Mutational analysis of a minibinder against a GST C-terminal domain-containing protein

The target is a GST C-terminal domain-containing protein from Tetrapisispora blattae.

Target sequence: MSQGTLFVNDFPRGIVAKRLVEFYNLDVKIESTSSPTFIKEFPLKRIPVFITSDGVKLQEMTPLSIYLANFISDKKVKAQLLSEGNILDQALQGKWMSLSNTDFFTCAANIFYMSVGNWQYYEELDEKFWKEVNAAASVFEERLSKNNYLVNDNITLADLITGVQWAFSFQHILGEEFRSKYPSIEPWVRRVIGEPILKEQFKDFKLLEKNCDSKFH

Starting binder sequence: SYLKDVVMFIQPSGYVKKVARATLKFVEEKGGAEKVTVEEIKDYLRKEGFKLNSNMIRFIEMMHDALKDKEDFKKIKEVAKEEETYTYL

Co-folded model of the target and the binder:
Amino acid sequence: MSQGTLFVNDFPRGIVAKRLVEFYNLDVKIESTSSPTFIKEFPLKRIPVFITSDGVKLQEMTPLSIYLANFISDKKVKAQLLSEGNILDQALQGKWMSLSNTDFFTCAANIFYMSVGNWQYYEELDEKFWKEVNAAASVFEERLSKNNYLVNDNITLADLITGVQWAFSFQHILGEEFRSKYPSIEPWVRRVIGEPILKEQFKDFKLLEKNCDSKFH
Amino acid sequence: SYLKDVVMFIQPSGYVKKVARATLKFVEEKGGAEKVTVEEIKDYLRKEGFKLNSNMIRFIEMMHDALKDKEDFKKIKEVAKEEETYTYL
Repeated sequence: MSQGTLFVNDFPRGIVAKRLVEFYNLDVKIESTSSPTFIKEFPLKRIPVFITSDGVKLQEMTPLSIYLANFISDKKVKAQLLSEGNILDQALQGKWMSLSNTDFFTCAANIFYMSVGNWQYYEELDEKFWKEVNAAASVFEERLSKNNYLVNDNITLADLITGVQWAFSFQHILGEEFRSKYPSIEPWVRRVIGEPILKEQFKDFKLLEKNCDSKFH
Repeated sequence: SYLKDVVMFIQPSGYVKKVARATLKFVEEKGGAEKVTVEEIKDYLRKEGFKLNSNMIRFIEMMHDALKDKEDFKKIKEVAKEEETYTYL
């Protein structure tokens, strides 16, 4: 392979990297987490990860997705997704991707982990995670109540990456009660997952009716 | 199809893997998913010592539906037997 090998599954953090390769026909080999190379070379066992053709290891969803998007041959698409030539928009992309991945999705994922018995249920942590998820939602709601997209008037990589995290959260964690408090987020999620690059991945998208309840009985 | 959702619950949790394996055993013993109800599966799991919450009940509902398809049944059985737990979504 001329560019290298992407190791990924269908977990939310891996979807955009995988779809960038598949949808834009990037010269990248895709392997699963069962790959002997993945098991040997990436001890954190997290996805997405990448090995360049000359042996450099890349990790973390955000920088890896930026790297892959730079191989898009359509210059107009590449410039729009990466905000080429606009350093403020590039910084705003970094802002939204970081905010979503750390302040929002880390907490949302921890709620999910408790709800499926990955972690023991702890009431104080559950309350903290819900508080953090709501705080992050208010920031997204403010932007999205006034704008169709996160960075500018067009879809960018930040919308794709963060929209997938919000889509997963609306499928499995955040119910109608939550969505009604932040009514501008779901329309934006639907705009994002409706994009050609994502629509097949999300063709069976279904909203969760009630907020996830992590407490076991 | 609920296959993707079912896989997404199983892969990050050893507890869900145990629930899935017990459910598969019960469904196979009864001759298929169409031969049992969600309530019968829940009763079996509680008798086997599993505690449930609303999200696990939702998992059971999705799994019951997915197990009606022959190919999805095979895929779920494969995923439920995986040793690795991927705890980072």

All structures and binding changes described here are computed for each variant, not measured.

The first design combines Q to D at position 11 with S to N at position 13. This pair pushes predicted binding sharply downward. Binder residue 11, in the first helix, rests against target F11 either way. In the following loop, N13 still touches target V116 and N118 but lacks the hydrogen bond that serine makes to the V116 backbone. That loss may be responsible, as may the new charge beside an aromatic ring, and both mutations are discarded.

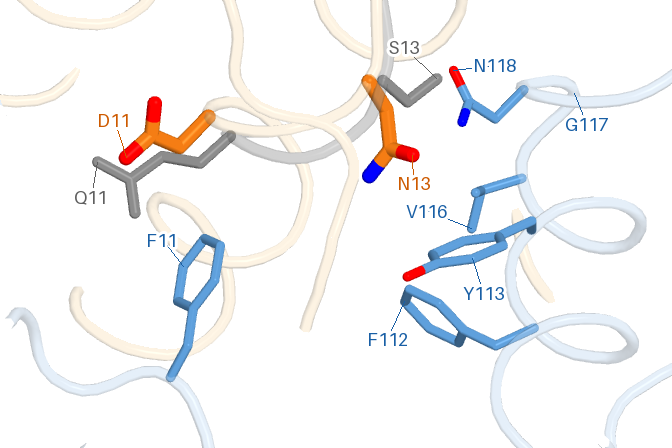
Q11D and S13N near target F11, V116 and N118, with old side chains in gray, new ones in orange and target residues in blue. The close-ups each come from a single predicted structure, whose polar contacts are dashed; the discussion ignores those that don't recur across predictions.

The next design changes K to H at position 51. For this variant, predicted affinity falls far below that of the parent sequence. Binder K51 lies in a loop against F216 and H217, the target's last two residues. With histidine, the model cannot place the binder reliably, so the new contacts are unknown. The shorter, stiffer side chain may be a poor substitute for the flexible lysine, which is retained.

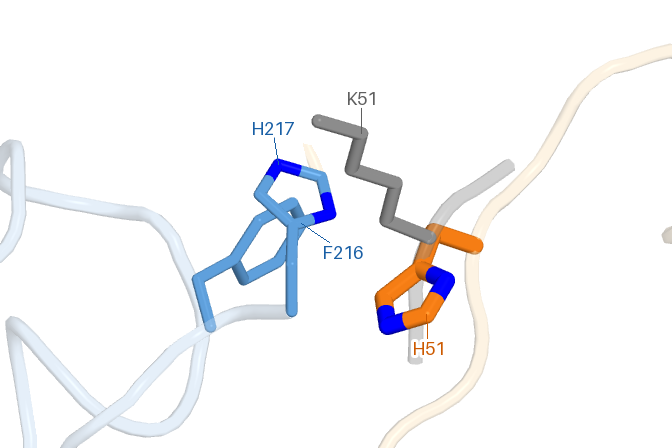
K51H with target F216 and H217.

The neighbouring loop residue is changed from L to R at position 52. In terms of predicted binding, this is an improvement over the parent sequence. Both residues form a hydrogen bond between their own backbone and that of target H217, so the contacts do not account for the gain. Arginine may simply suit a position where the side chain has no evident partner to bury it. R52 is carried forward.

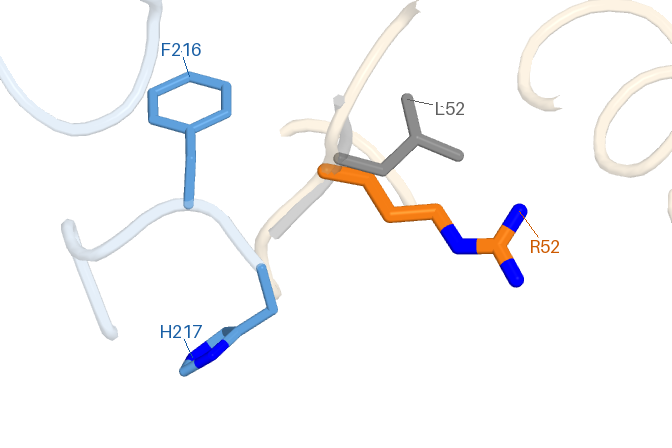
L52R with target F216 and H217.

Another design pairs M to V at position 8 with N to E at position 53. Computed against the parent sequence, the outcome is strongly negative for binding. Binder M8 reaches from the first helix to target F11, P12 and F168, while binder N53 hydrogen bonds to the backbone of target S115 and S214. The variant yields no dependable bound structure. Valine may be too short for the hydrophobic patch, and glutamate cannot donate side-chain hydrogen bonds as asparagine does, but the two effects cannot be separated. Neither mutation is kept.

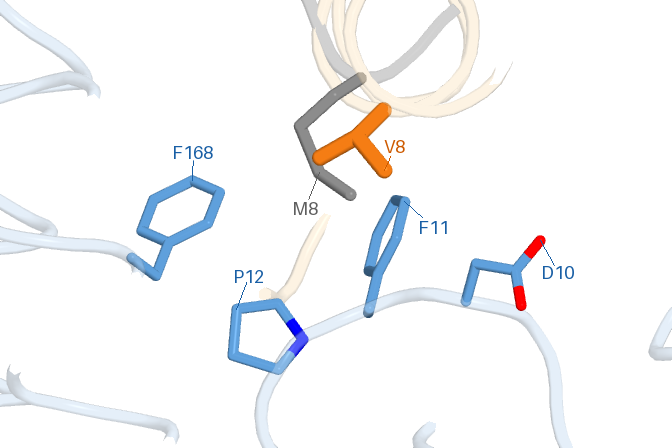
M8V with target D10, F11, P12 and F168.

At the binder's C-terminus, Y to F at position 88 is combined with L to I at position 89. Under these mutations, predicted binding is essentially unaffected. F88 lies against target R13 and R46 as tyrosine does, suggesting that the hydroxyl is dispensable. I89 stays among target F11, F105, F112, Y113 and F168, trades a contact with P12 for one with A109, and preserves the backbone hydrogen bonds to R13 and Y113. This aromatic pocket appears to accept either aliphatic side chain. The parent sequence is unchanged.

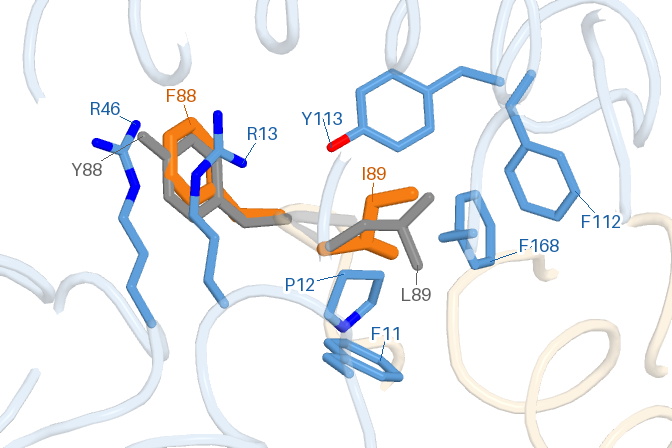
Y88F and L89I among target F11, R13, R46, F112, Y113 and F168.

The following design introduces S to W at position 13 and Y to L at position 15. Applied to this binder, the pair is predicted to be highly detrimental. L15, in the second helix, keeps the tyrosine's contacts with target G117 and F216. W13 extends to target F112 and Y113 but forfeits the hydrogen bond to the V116 backbone. Binder F9 also loses touch with target V116, and binder P12 loses its backbone hydrogen bond to target N118. The bulky indole may displace its neighbours, although the leucine could contribute to the decline. Both are dropped.

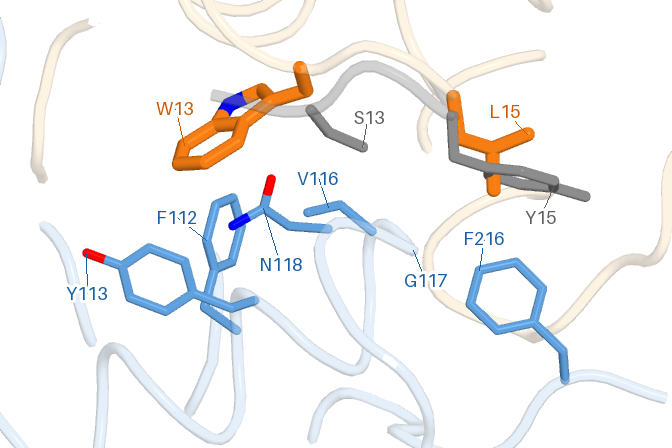
S13W and Y15L near target F112, Y113, V116, G117, N118 and F216.

In the second helix, G is changed to P at position 14. This pushes predicted binding downward. Glycine has no consistent contact with the target, and proline only grazes target N118. Binder S13 exchanges its packing against N118 for a hydrogen bond, while binder S54 and N55 lose hydrogen bonds to the backbone of target D213 and H172, respectively. Proline's constrained backbone may shift how the binder sits, and glycine is retained.

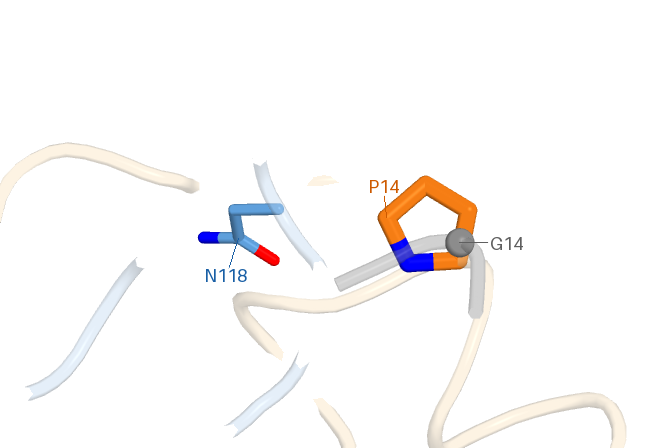
G14P beside target N118.

The next design changes Y to L at position 86, in the binder's tail. For this variant, predicted affinity stays about level with the parent sequence. Leucine keeps the contacts with target F11 and T33 and adds F38 and K45. A salt bridge appears between binder E84 and target K45, while the hydrogen bond from binder D5 to target H172 disappears. An aromatic ring seems unnecessary at position 86, but leucine offers no net advantage and is not adopted.

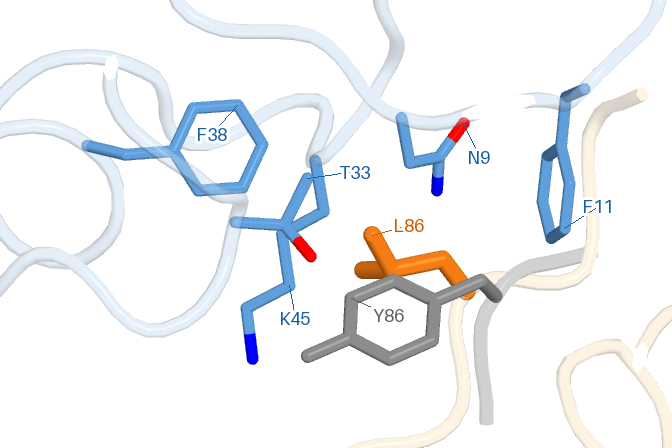
Y86L with target F11, T33, F38 and K45.

A further design joins M to T at position 56 with L to I at position 89. In terms of modelled binding, this is a step forward from the parent sequence. T56, in the fourth helix, touches target F216 as methionine does. I89 retains all of the leucine's contacts and adds target A109. Nearby, binder E84 forms a salt bridge with target K45, and binder Y86 gains a hydrogen bond to the backbone of target T33. The tail may be better seated, but I89 brings no gain when paired with F88, and neither mutation is tested alone. Both enter the parent sequence.

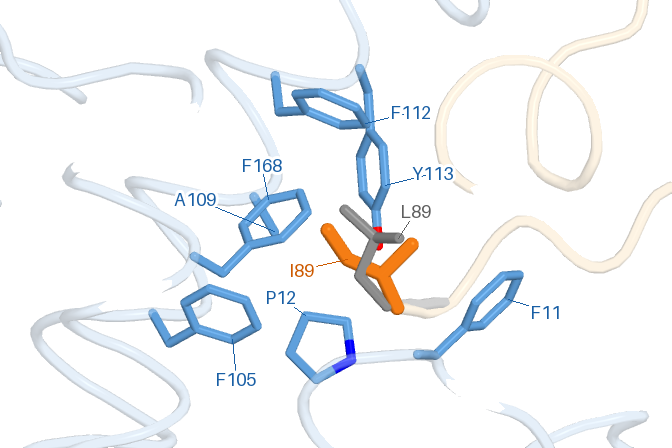
L89I among target F11, P12, F105, A109, F112, Y113 and F168.

In the first helix, D is changed to N at position 5. Against the parent sequence, the computed outcome is strongly negative for binding. Both side chains lie against target H172, and the only contact lost is a distant one between binder T87 and target N118, which hardly explains so large a drop. Since the two residues are nearly identical in shape, the negative charge probably matters, perhaps through attraction to the histidine. D5 stays.

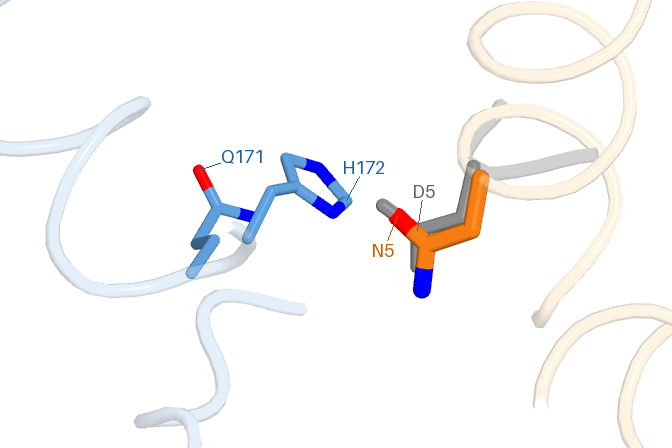
D5N with target Q171 and H172.

The following design changes N to S at position 53. Under this mutation, predicted binding is about the same. Serine preserves the hydrogen bond to the backbone of target S115 and the packing against S115 and F216, but no longer reaches S214. A small, neutral hydrogen-bond donor thus seems sufficient in this loop, and the S214 contact appears expendable. The parent sequence keeps N53.

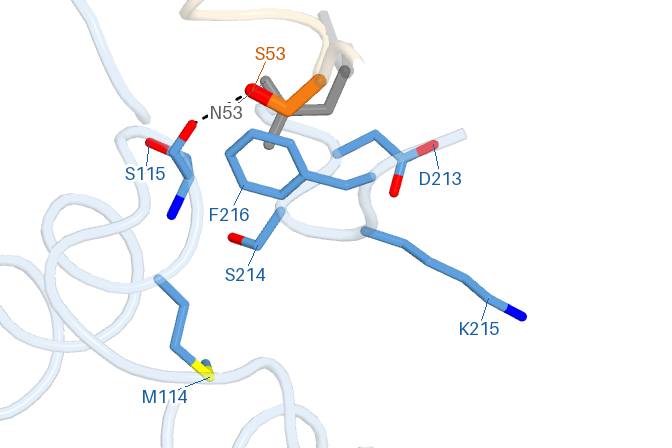
N53S with target S115, S214 and F216.

In the fourth helix, N is changed to I at position 55. This mutation is predicted to be highly detrimental to binding. Binder N55 hydrogen bonds to target S115 and to the backbone of target H172. Isoleucine touches target S115, V116 and C212 but makes neither bond, and binder K4 also loses its hydrogen bond to the backbone of target Q201. Nonpolar packing apparently cannot replace the polar links, and the mutation is discarded.

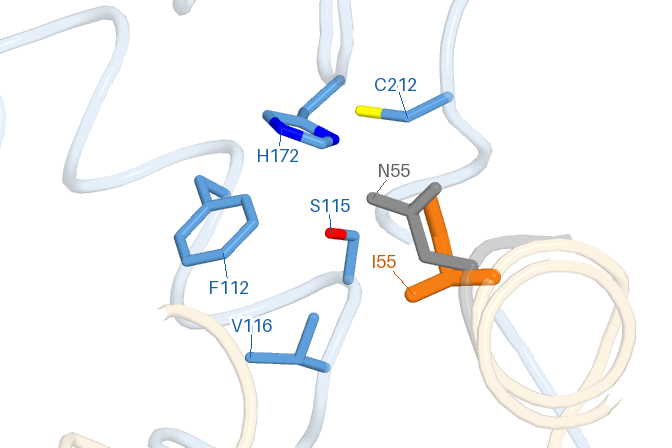
N55I with target S115, V116, H172 and C212.

Another design changes N to F at position 55. This pushes predicted binding far downward. Phenylalanine contacts only target V116, and both of the asparagine's hydrogen bonds are again absent. Binder Y2, K4 and D5 also lose contacts with target K206, Q201 and H172, respectively, suggesting that the ring disturbs the seating of the first helix. N55 remains.

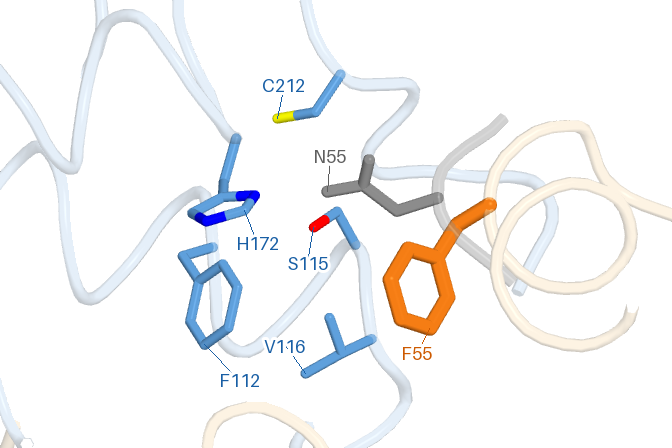
N55F with target S115, V116, H172 and C212.

Within the first helix, P is changed to V at position 12. For this variant, predicted affinity rises relative to the parent sequence. Valine keeps the contact with target F11 and the backbone hydrogen bond to target N118, and it also reaches target Y113. Binder M8 shifts from target P12 to F112, while binder K4 gives up its bond to target Q201. The branched hydrophobic side chain plausibly fits this aromatic surface better than the proline ring does. V12 is carried forward.

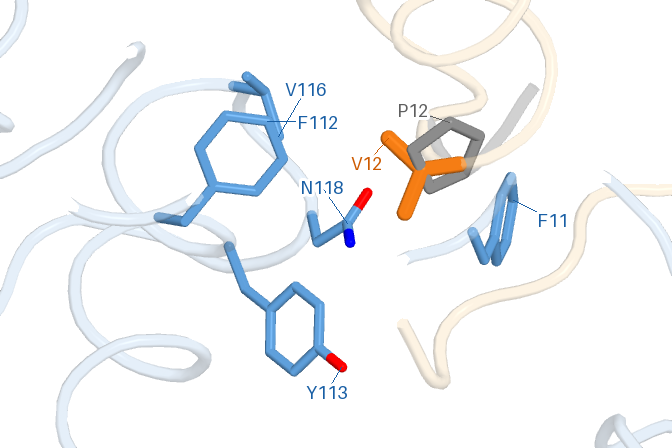
P12V with target F11, F112, Y113, V116 and N118.

The adjacent residue is changed from Q to N at position 11. In terms of predicted binding, this is neither a gain nor a loss. Both amides rest against target F11, so the extra length of glutamine seems unimportant. The result leaves open whether the charge of D11 or the accompanying N13 causes the decline in the first design. Q11 is retained.

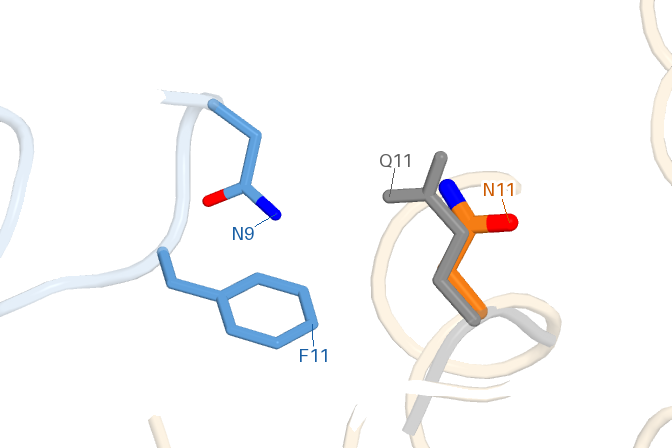
Q11N with target N9 and F11.

The next design changes N to H at position 55. The computed outcome relative to the parent sequence is negative for binding. Histidine preserves the hydrogen bonds to target S115 and the H172 backbone, and adds packing against target F112, H172 and C212. Binder N53, however, moves from target S214 to D213 and no longer packs against S115. The drop is milder than with isoleucine or phenylalanine, which suggests that position 55 depends both on hydrogen bonding and on a compact shape. Asparagine is kept.

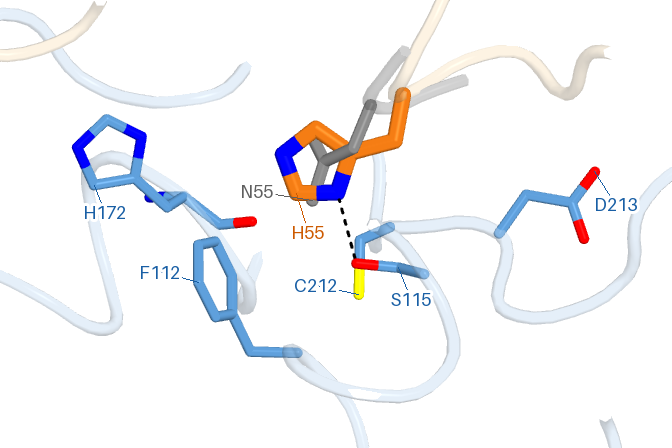
N55H with target F112, S115, H172, C212 and D213.

A further design combines S to H at position 13 with R to M at position 58. Under these mutations, predicted binding is much worse. H13 only brushes target N118, losing the serine's hydrogen bonds to that residue and to the V116 backbone. In the fourth helix, binder R58 hydrogen bonds to target H172 and the Q171 backbone and lies against L208, whereas methionine merely touches H172. Either loss of polar contacts could explain the decline, and neither mutation is adopted.

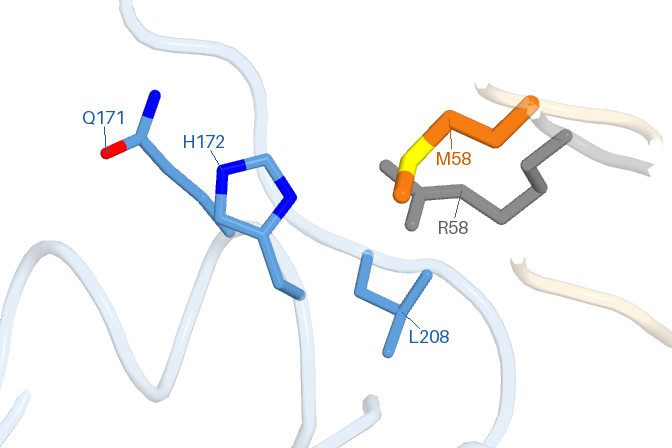
R58M with target Q171, H172 and L208.

The best design overall carries P to V at position 12, L to R at position 52, M to T at position 56 and L to I at position 89. It is predicted to bind far better than the starting binder, and its interface is modelled with confidence.

Final binder sequence: SYLKDVVMFIQVSGYVKKVARATLKFVEEKGGAEKVTVEEIKDYLRKEGFKRNSNTIRFIEMMHDALKDKEDFKKIKEVAKEEETYTYI

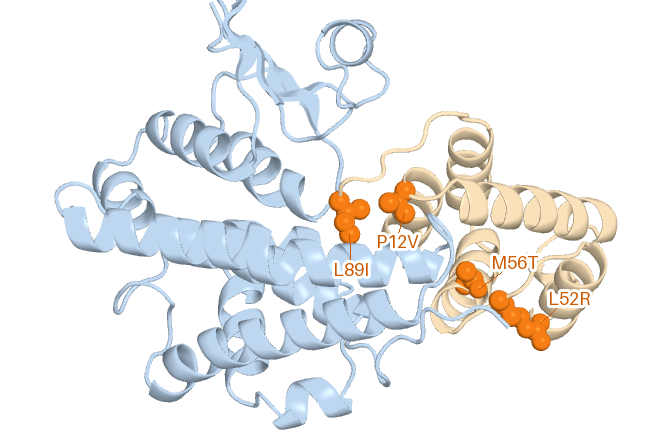
The final complex, with the target in pale blue, the binder in pale orange and side chains that differ from the start as orange spheres.

Taken together, the predictions favor hydrophobic side chains against the target's aromatic surface of F11, F105, F112, Y113 and F168. Binder M8, F9, V12 and a terminal isoleucine or leucine at position 89 cover this surface, with valine preferred to proline at position 12. Around it, the binder appears to tolerate either amide at position 11, tyrosine or leucine at 86, and tyrosine or phenylalanine at 88. At the target's C-terminus, the models favor K51 and R52, with T56 accommodated against target F216.

The predictions are stricter about the polar contacts near target S115, V116 and H172. They favor aspartate at binder position 5, asparagine at 55, and asparagine or serine at 53. S13 and R58 also appear worth preserving for their hydrogen bonds, although they are only ever changed alongside another residue. The changes to avoid are removing the charge at position 5, placing proline at 14 or histidine at 51, putting a nonpolar or bulkier side chain at 55 and, less certainly, enlarging residue 13.